The surface this binder covers on TsaE, a bacterial tRNA threonylcarbamoyladenosine biosynthesis protein, is a patch of helix and loop where tyrosines and leucines lie among charged side chains. A 63-residue minibinder meets it with two helices and the loop between them.

Target sequence: MELGVRIISESVRQTLDIGRAIARNLKKGDIVCLSGQLGSGKTVLAKGIAWGLGINPKDVSSPTFILIRQYHQGSLPLYHFDFYRLKSPQDVLGLGYEEYFYADGVSVIEWPDKLKYLLPEESLDIKLSIKGLRKRLIEFKAGNALQEELLKKIYENIRH

Starting binder: MARRERYEEYLRNVAKRMIATKEEDPNDEDVTPRDIRLFLRTAERYGVEIPEEDLETLRRYLQ

Co-folded model of the target and the binder:
């Protein structure tokens, strides 16, 4: 039932390129969830997604202390969340973050499990694992039929 | 409006997840009375209809 795609990245550049391929297939309202331990490449992948949207990756950094950073200079608004320091879901309810989900741009969420009951169900889920000094395993999961179609398009773009 | 419908469904699912969390573990600290109040305020603000059964259940946890 669940469609899974696994890709090995051998470098930071390759992880950025994968992010660019993801971005080519994203549209308004899409949510991308990035999971993985510290140093697994979540922010590099987020920079790649931003790059594919036309945002200079050098301008992108994880908003670890402020929870969300917005970018409007690309082809779609990018809402970049980092919940690493989130203590409880209620701290997010007061921020109105749910207004960004399914809206006019793309949401990229680092540490999505911190959201617990607030976790969106309609998302492209990506898990990054460290497999060596420069080697990362990038695993994609789709939660429904629409996301499965998106994942197939992303996989085709990565192979080319 | 597909965007509005997706957000409505999202909020209805949050209500069900909050209820399921409390039913699995009544001592769960992730769903507090404050969380429930903020959620209900959010649903009201955006005019999202939560099933009455779920509303009644959530309100019980506020007492």
């Amino acid at each position: 039932m669940e469609l899974g795609v696994r890709i090995i990245s051998e470098s930071v550049r390759q992880t950025l390129d994968i992010g660019r391929a993801i971005a080519r297939n994203l549209k308004k309202g899409d949510i991308v969830c990035l999971s993985g331990q510290l140093g697994s490449g979540k922010t590099v992948l987020a920079k790649g997604i931003a790059w594919g949207l036309g945002i200079n990756p050098k301008d992108v950094s994880s908003p670890t202390f402020i929870l969300i950073r917005q970018y409007h200079q690309g082809s779609l608004p990018l809402y970049h969340f980092d919940f690493y320091r989130l203590k409880s879901p209620q701290d997010v309810l007061g921020l109105g973050y749910e207004e960004y989900f399914y809206a006019d741009g793309v949401s990229v969420i680092e540490w999505p499990d911190k959201l617990k009951y607030l976790l969106p169900e309609e998302s492209l889920d990506i898990k990054l694992s460290i497999k060596g000094l420069r080697k990362r395993l990038i695993e994609f999961k789709a939660g429904n039929a629409l996301q499965e179609e998106l994942l197939k398009k992303i996989y085709e773009n990565i192979r080319h | 409006m597909a965007r509005r419908e997706r957000y409505e469904e999202y909020l209805r699912n949050v209500a069900k997840r909050m209820i399921a969390t409390k039913e699995e573990d009544p001592n769960d600290e992730d769903v507090t009375p404050r969380d429930i109040r903020l959620f209900l305020r959010t649903a009201e603000r955006y005019g999202v209809e939560i099933p009455e059964e779920d509303l009644e259940t959530l309100r019980r946890y506020l007492q």

All structures and binding changes here are computed predictions, not laboratory observations. Each candidate is built on and compared with the reference, the best design so far.

## Candidate 1: Y10R

Binder Tyr10, in helix 1, packs against target Phe101, Tyr102, Leu118 and Pro120, and hydrogen-bonds to Tyr97 and the Leu118 backbone. Does binding rise after Y10R?

Result: No, predicted binding falls. Arginine's placement is uncertain, but a flexible, charged chain probably suits these nonpolar neighbours poorly.

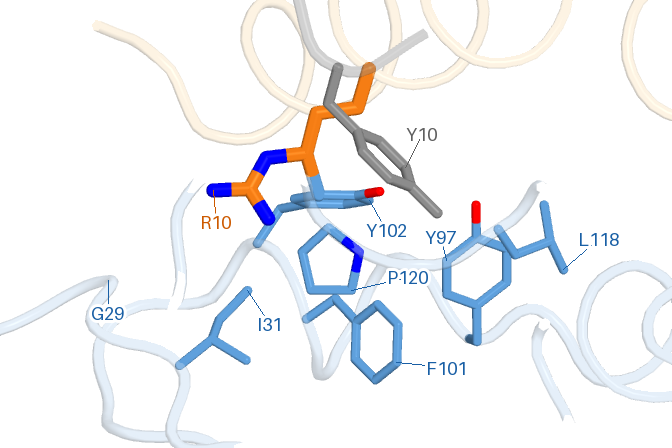
Y10R, with the old side chain gray, the new one orange, and target residues including Tyr97, Phe101 and Leu118 blue. Dashes in these pictures mark polar contacts in a single prediction; the description keeps to bonds found in a majority of the models.

## Candidate 2: R45H

Binder Arg45, in helix 2, has no lasting target contact. Is R45H predicted to strengthen or weaken binding?

Result: It is predicted to weaken it. No reliable bound arrangement emerges, and the contacts do not explain the loss.

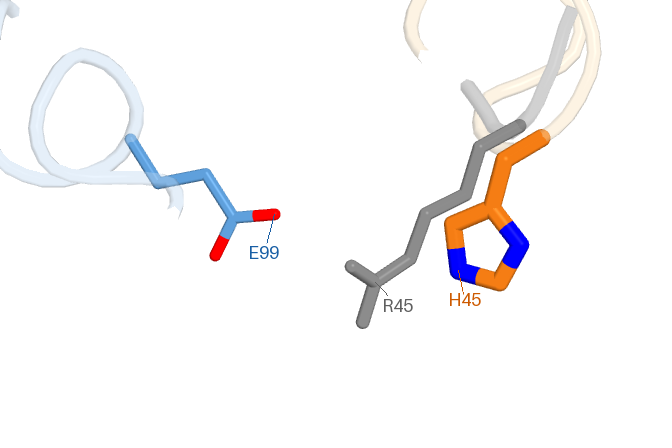
R45H with target Glu99.

## Candidate 3: R6T+Y10V

In binder helix 1, Arg6 rests on target Tyr102 and forms a salt bridge with Glu122, while Tyr10 occupies its nonpolar patch. True or false: R6T+Y10V weakens binding?

Result: True, modelled binding is weaker. The new contacts are unclear, and either shortened side chain could be responsible.

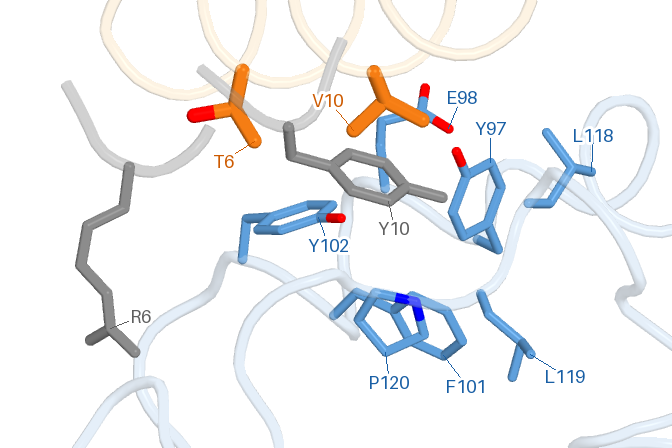
R6T+Y10V with target Tyr97, Tyr102 and Leu118.

## Candidate 4: V31M

Val31, in the binder's loop, leans on target Tyr117. Is V31M a good or bad idea for binding?

Result: Neither, really. Predicted binding holds about steady, so the reference stays. Methionine keeps the position nonpolar, though its placement is unresolved.

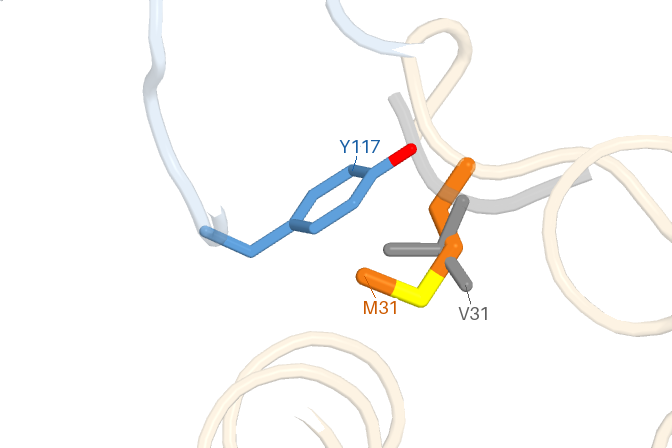
V31M with target Tyr117.

## Candidate 5: R6I+Y10V

Binder Arg6 and Tyr10 both touch target Tyr102, and both make polar bonds nearby. Does R6I+Y10V improve on the reference?

Result: No, computed binding declines. The binder's position is uncertain, but neither replacement side chain can supply those polar bonds, which may explain the loss.

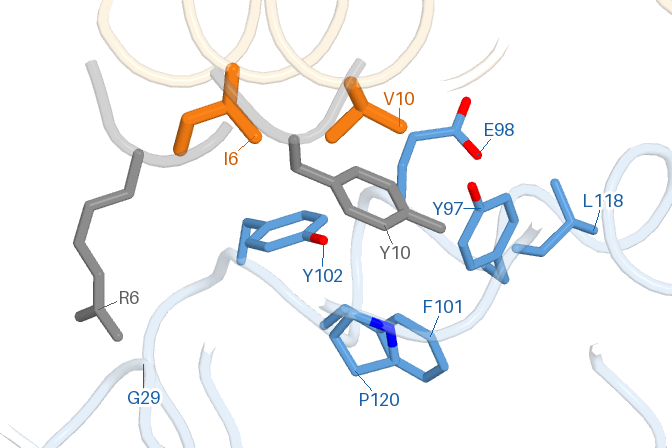
R6I+Y10V with target Gly29, Tyr102 and Leu118.

## Candidate 6: R6H

Here binder Arg6, the partner of target Glu122, changes alone. Does binding rise after R6H?

Result: No, it is predicted to fall. Histidine's contacts are unresolved, but being shorter and mostly neutral, it probably cannot maintain the salt bridge.

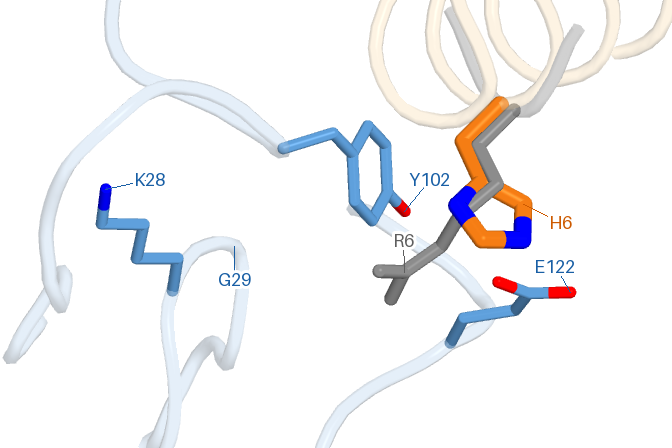
R6H, overlaid on the reference's pose, with target Lys28, Tyr102 and Glu122.

## Candidate 7: Y10I+R34P

Binder Tyr10 bonds to the target's Leu118 backbone, and Arg34 in helix 2 hydrogen-bonds to target Gln90. Should Y10I+R34P strengthen or weaken binding?

Result: The prediction is weaker binding, without a dependable bound structure. Losing the ring may hurt, and proline may disturb the helix, but the effects cannot be separated.

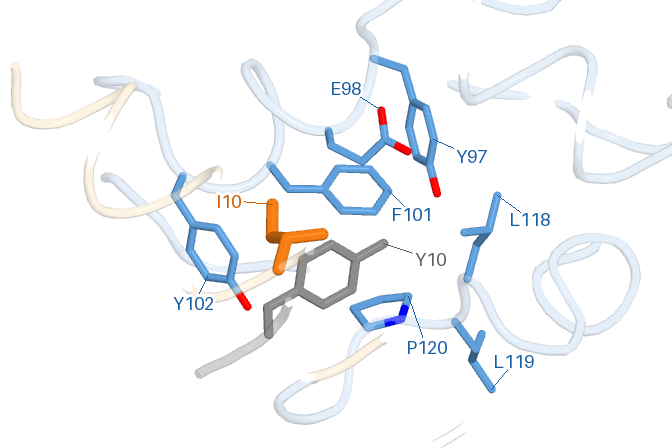
Y10I with target Tyr97, Phe101 and Leu118.

## Candidate 8: R3L+E9R

In binder helix 1, Arg3 touches target Ala103, while Glu9 has no steady partner. True or false: R3L+E9R makes a weaker binder?

Result: False, predicted binding is far stronger, and this becomes the reference. Leu3 packs against target Lys28 and Tyr102, and Arg9 forms a salt bridge with Glu122. Binder Arg6 gains a hydrogen bond to the target's Gly29 backbone, and binder Tyr7 bonds to Glu98 and touches Glu99, although Tyr10 loses its bond to Tyr97.

Each mutation plausibly relieves repulsion, one removing a positive charge near Lys28 and the other a negative charge near Glu122. Neither can take the credit alone.

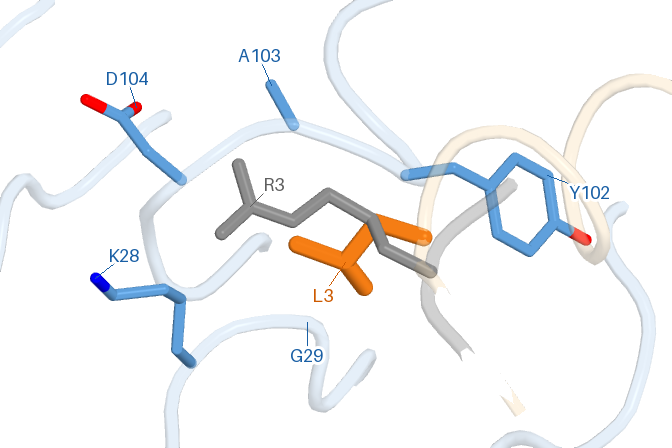
R3L with target Lys28, Tyr102 and Ala103.

## Candidate 9: L3F+D30E

Binder Leu3 now touches target Lys28 and Tyr102, and Asp30 in the binder's loop forms a salt bridge with target Lys116. Is L3F+D30E a good or bad idea?

Result: A bad idea, as modelled binding drops. Phe3 contacts Tyr102 and Ala103 but leaves Lys28, while Glu30 touches Lys116 without the salt bridge. Either larger side chain may fit less well.

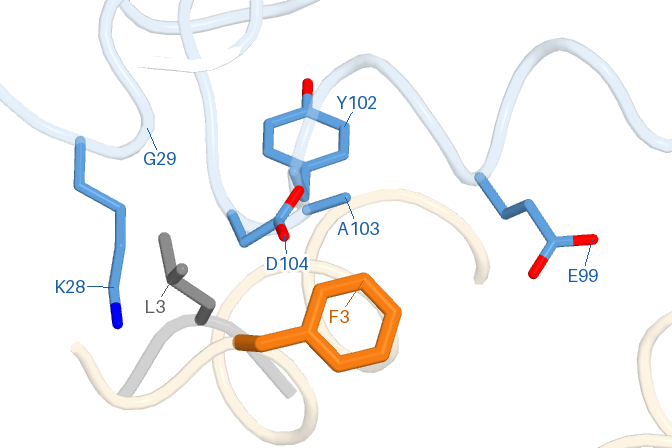
L3F with target Lys28, Tyr102 and Ala103.

## Candidate 10: Y10E

In this reference, binder Tyr10 lies against target Glu98, Tyr102, Leu118 and Pro120. Does Y10E improve binding?

Result: No, predicted binding declines sharply. Glutamate cannot be placed reliably, but it likely sacrifices ring packing and brings negative charge to an already acidic neighbourhood.

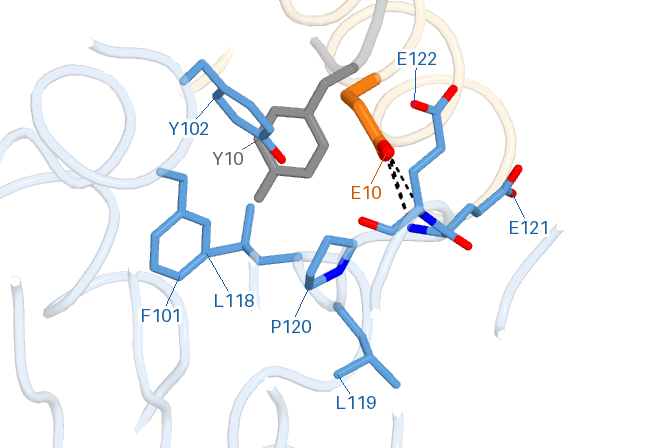
Y10E with target Tyr102, Leu118, Glu121 and Glu122.

## Candidate 11: Y10V+D35T

Binder Tyr10 hydrogen-bonds to the target's Leu118 backbone, and Asp35 in helix 2 to target Gln90 and Tyr117. Does binding rise after Y10V+D35T?

Result: No, computed binding falls steeply, and the new contacts are uncertain. Losing tyrosine is a likely cause, though threonine may contribute.

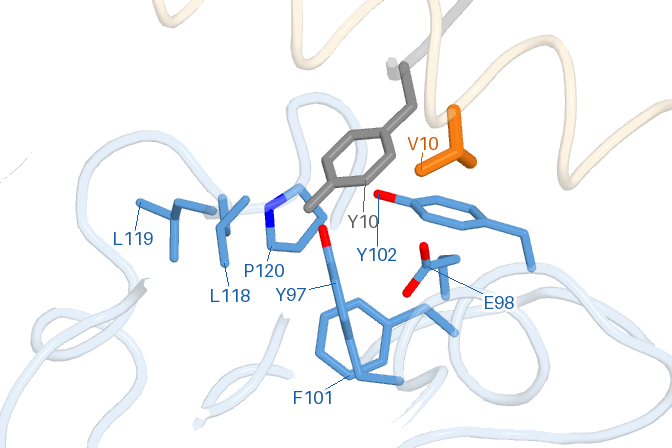
Y10V with target Tyr102, Leu118 and Pro120.

## Candidate 12: Y10T

Binder Tyr10 spans the gap to the target's Leu118 backbone. Is Y10T expected to strengthen or weaken binding?

Result: It is expected to weaken it greatly. No clear docking emerges. Threonine keeps a hydroxyl but probably lacks the ring's reach and packing surface.

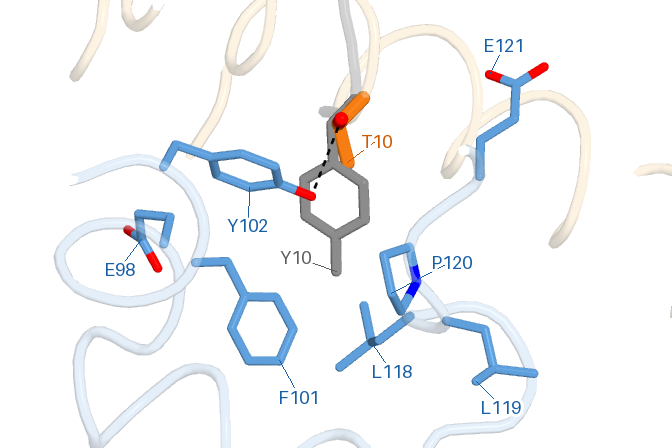
Y10T with target Phe101, Tyr102 and Leu118.

## Candidate 13: Y10M+L38H

Binder Tyr10 sits against target Tyr102 and Pro120, while Leu38 in helix 2 covers target Gln90, Leu93 and Gly94. True or false: Y10M+L38H weakens binding?

Result: True, predicted binding is far weaker. The bound geometry is uncertain, but packing may suffer on both binder helices.

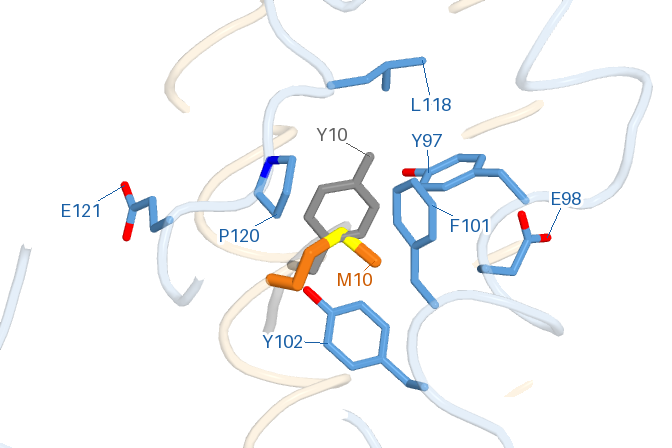
Y10M with target Tyr102, Leu118 and Pro120.

## Candidate 14: D35A

Binder Asp35 both touches and hydrogen-bonds to target Gln90 and Tyr117. Is D35A a good or bad idea?

Result: A good idea. Predicted affinity rises, and D35A joins R3L+E9R in the reference. Ala35 bonds to Gln90 through its own backbone. Binder Tyr10 regains its bond to target Tyr97 and packs against it, and binder Asp30 meets target Pro89. The contacts that Arg6 and Tyr7 gained in candidate 8 disappear.

Alanine favors helices and avoids the cost of stripping water from a charge, which may outweigh the lost side-chain bonds.

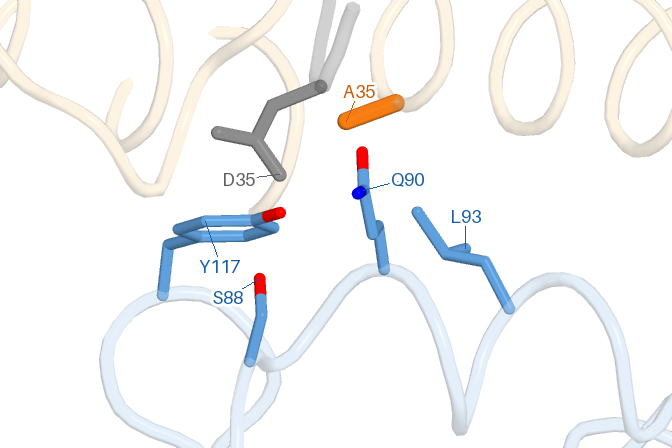
D35A with target Gln90, Leu93 and Tyr117.

## Candidate 15: Y7I+Y10L

In binder helix 1, Tyr7 rests on target Glu98 and Tyr102, while Tyr10 bonds to Tyr97 and the Leu118 backbone. Does Y7I+Y10L improve on the reference?

Result: No, modelled binding declines sharply. Ile7 only grazes Tyr102, and Leu10 packs against Tyr97 and Tyr102 with neither hydrogen bond. Binder Leu3 loses target Lys28, though Arg6 recovers its Gly29 bond. The smaller side chains apparently cannot cover what the two rings did.

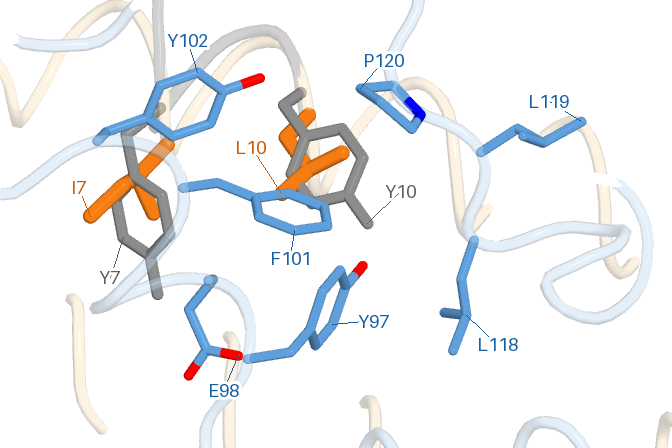
Y7I+Y10L with target Tyr97, Glu98, Tyr102 and Leu118.

## Candidate 16: R9A+Y46K

Binder Arg9 pairs with target Glu122, and Tyr46 in helix 2 touches target Glu98 and hydrogen-bonds to Glu99. Does binding rise after R9A+Y46K?

Result: No, predicted binding stays roughly flat, and the reference stands. Ala9 has no steady contact, while Lys46 forms a salt bridge with Glu99. Among other shifts, binder Tyr10 loses target Tyr97 and gains Glu98. One salt bridge may offset the other, or neither may matter much.

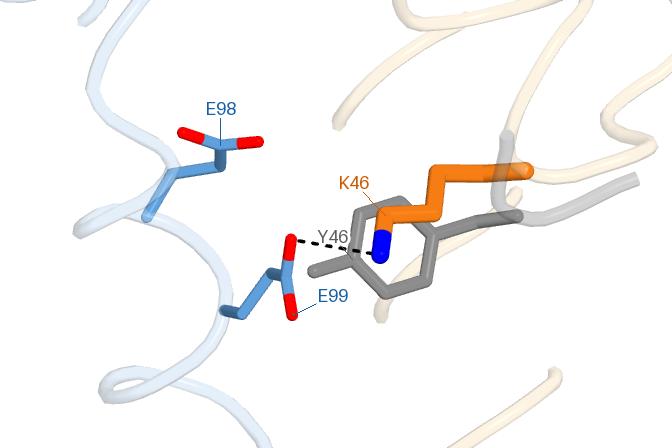
Y46K with target Glu98 and Glu99.

## The best design

The best design overall is candidate 14, carrying R3L+E9R+D35A. It is predicted to bind far better than the start, with a confidently modelled interface.

Final binder: MALRERYERYLRNVAKRMIATKEEDPNDEDVTPRAIRLFLRTAERYGVEIPEEDLETLRRYLQ

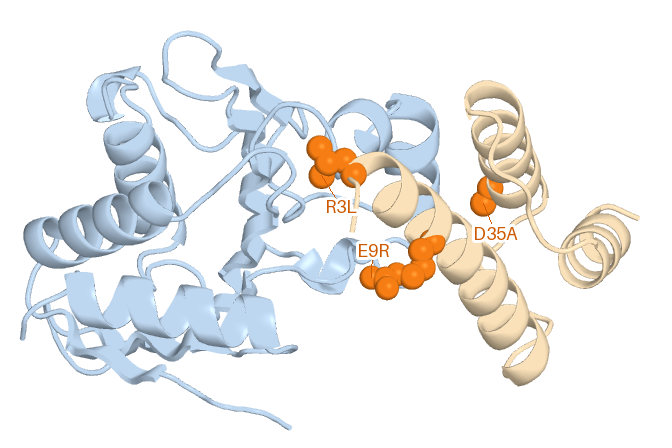
The final complex, with the target pale blue, the binder pale orange, and the side chains changed by R3L+E9R+D35A as orange spheres.

## What TsaE wants from a binder

The predictions most consistently favor tyrosine at binder position 10, with its ring among target Phe101, Tyr102, Leu118 and Pro120 and its hydroxyl available for hydrogen bonds. Every candidate that replaces it fares worse. They also favor arginine at 6, facing target Glu122, and small, neutral alanine at 35, beside target Gln90. Leucine at 3 and arginine at 9 help as a pair, although Arg9 can give way to alanine when Lys46 is present.

Nonpolar binder residues Val14, Met18, Val31 and Leu38 extend the modelled interface over target Leu118, Tyr117 and Leu93, while binder Arg17 and Asp30 pair with target Glu121 and Lys116. Their individual importance is largely untested.

The predictions argue against charged, short or aliphatic side chains at 10, histidine at 6 or 45, and enlarging positions 3 and 30 together.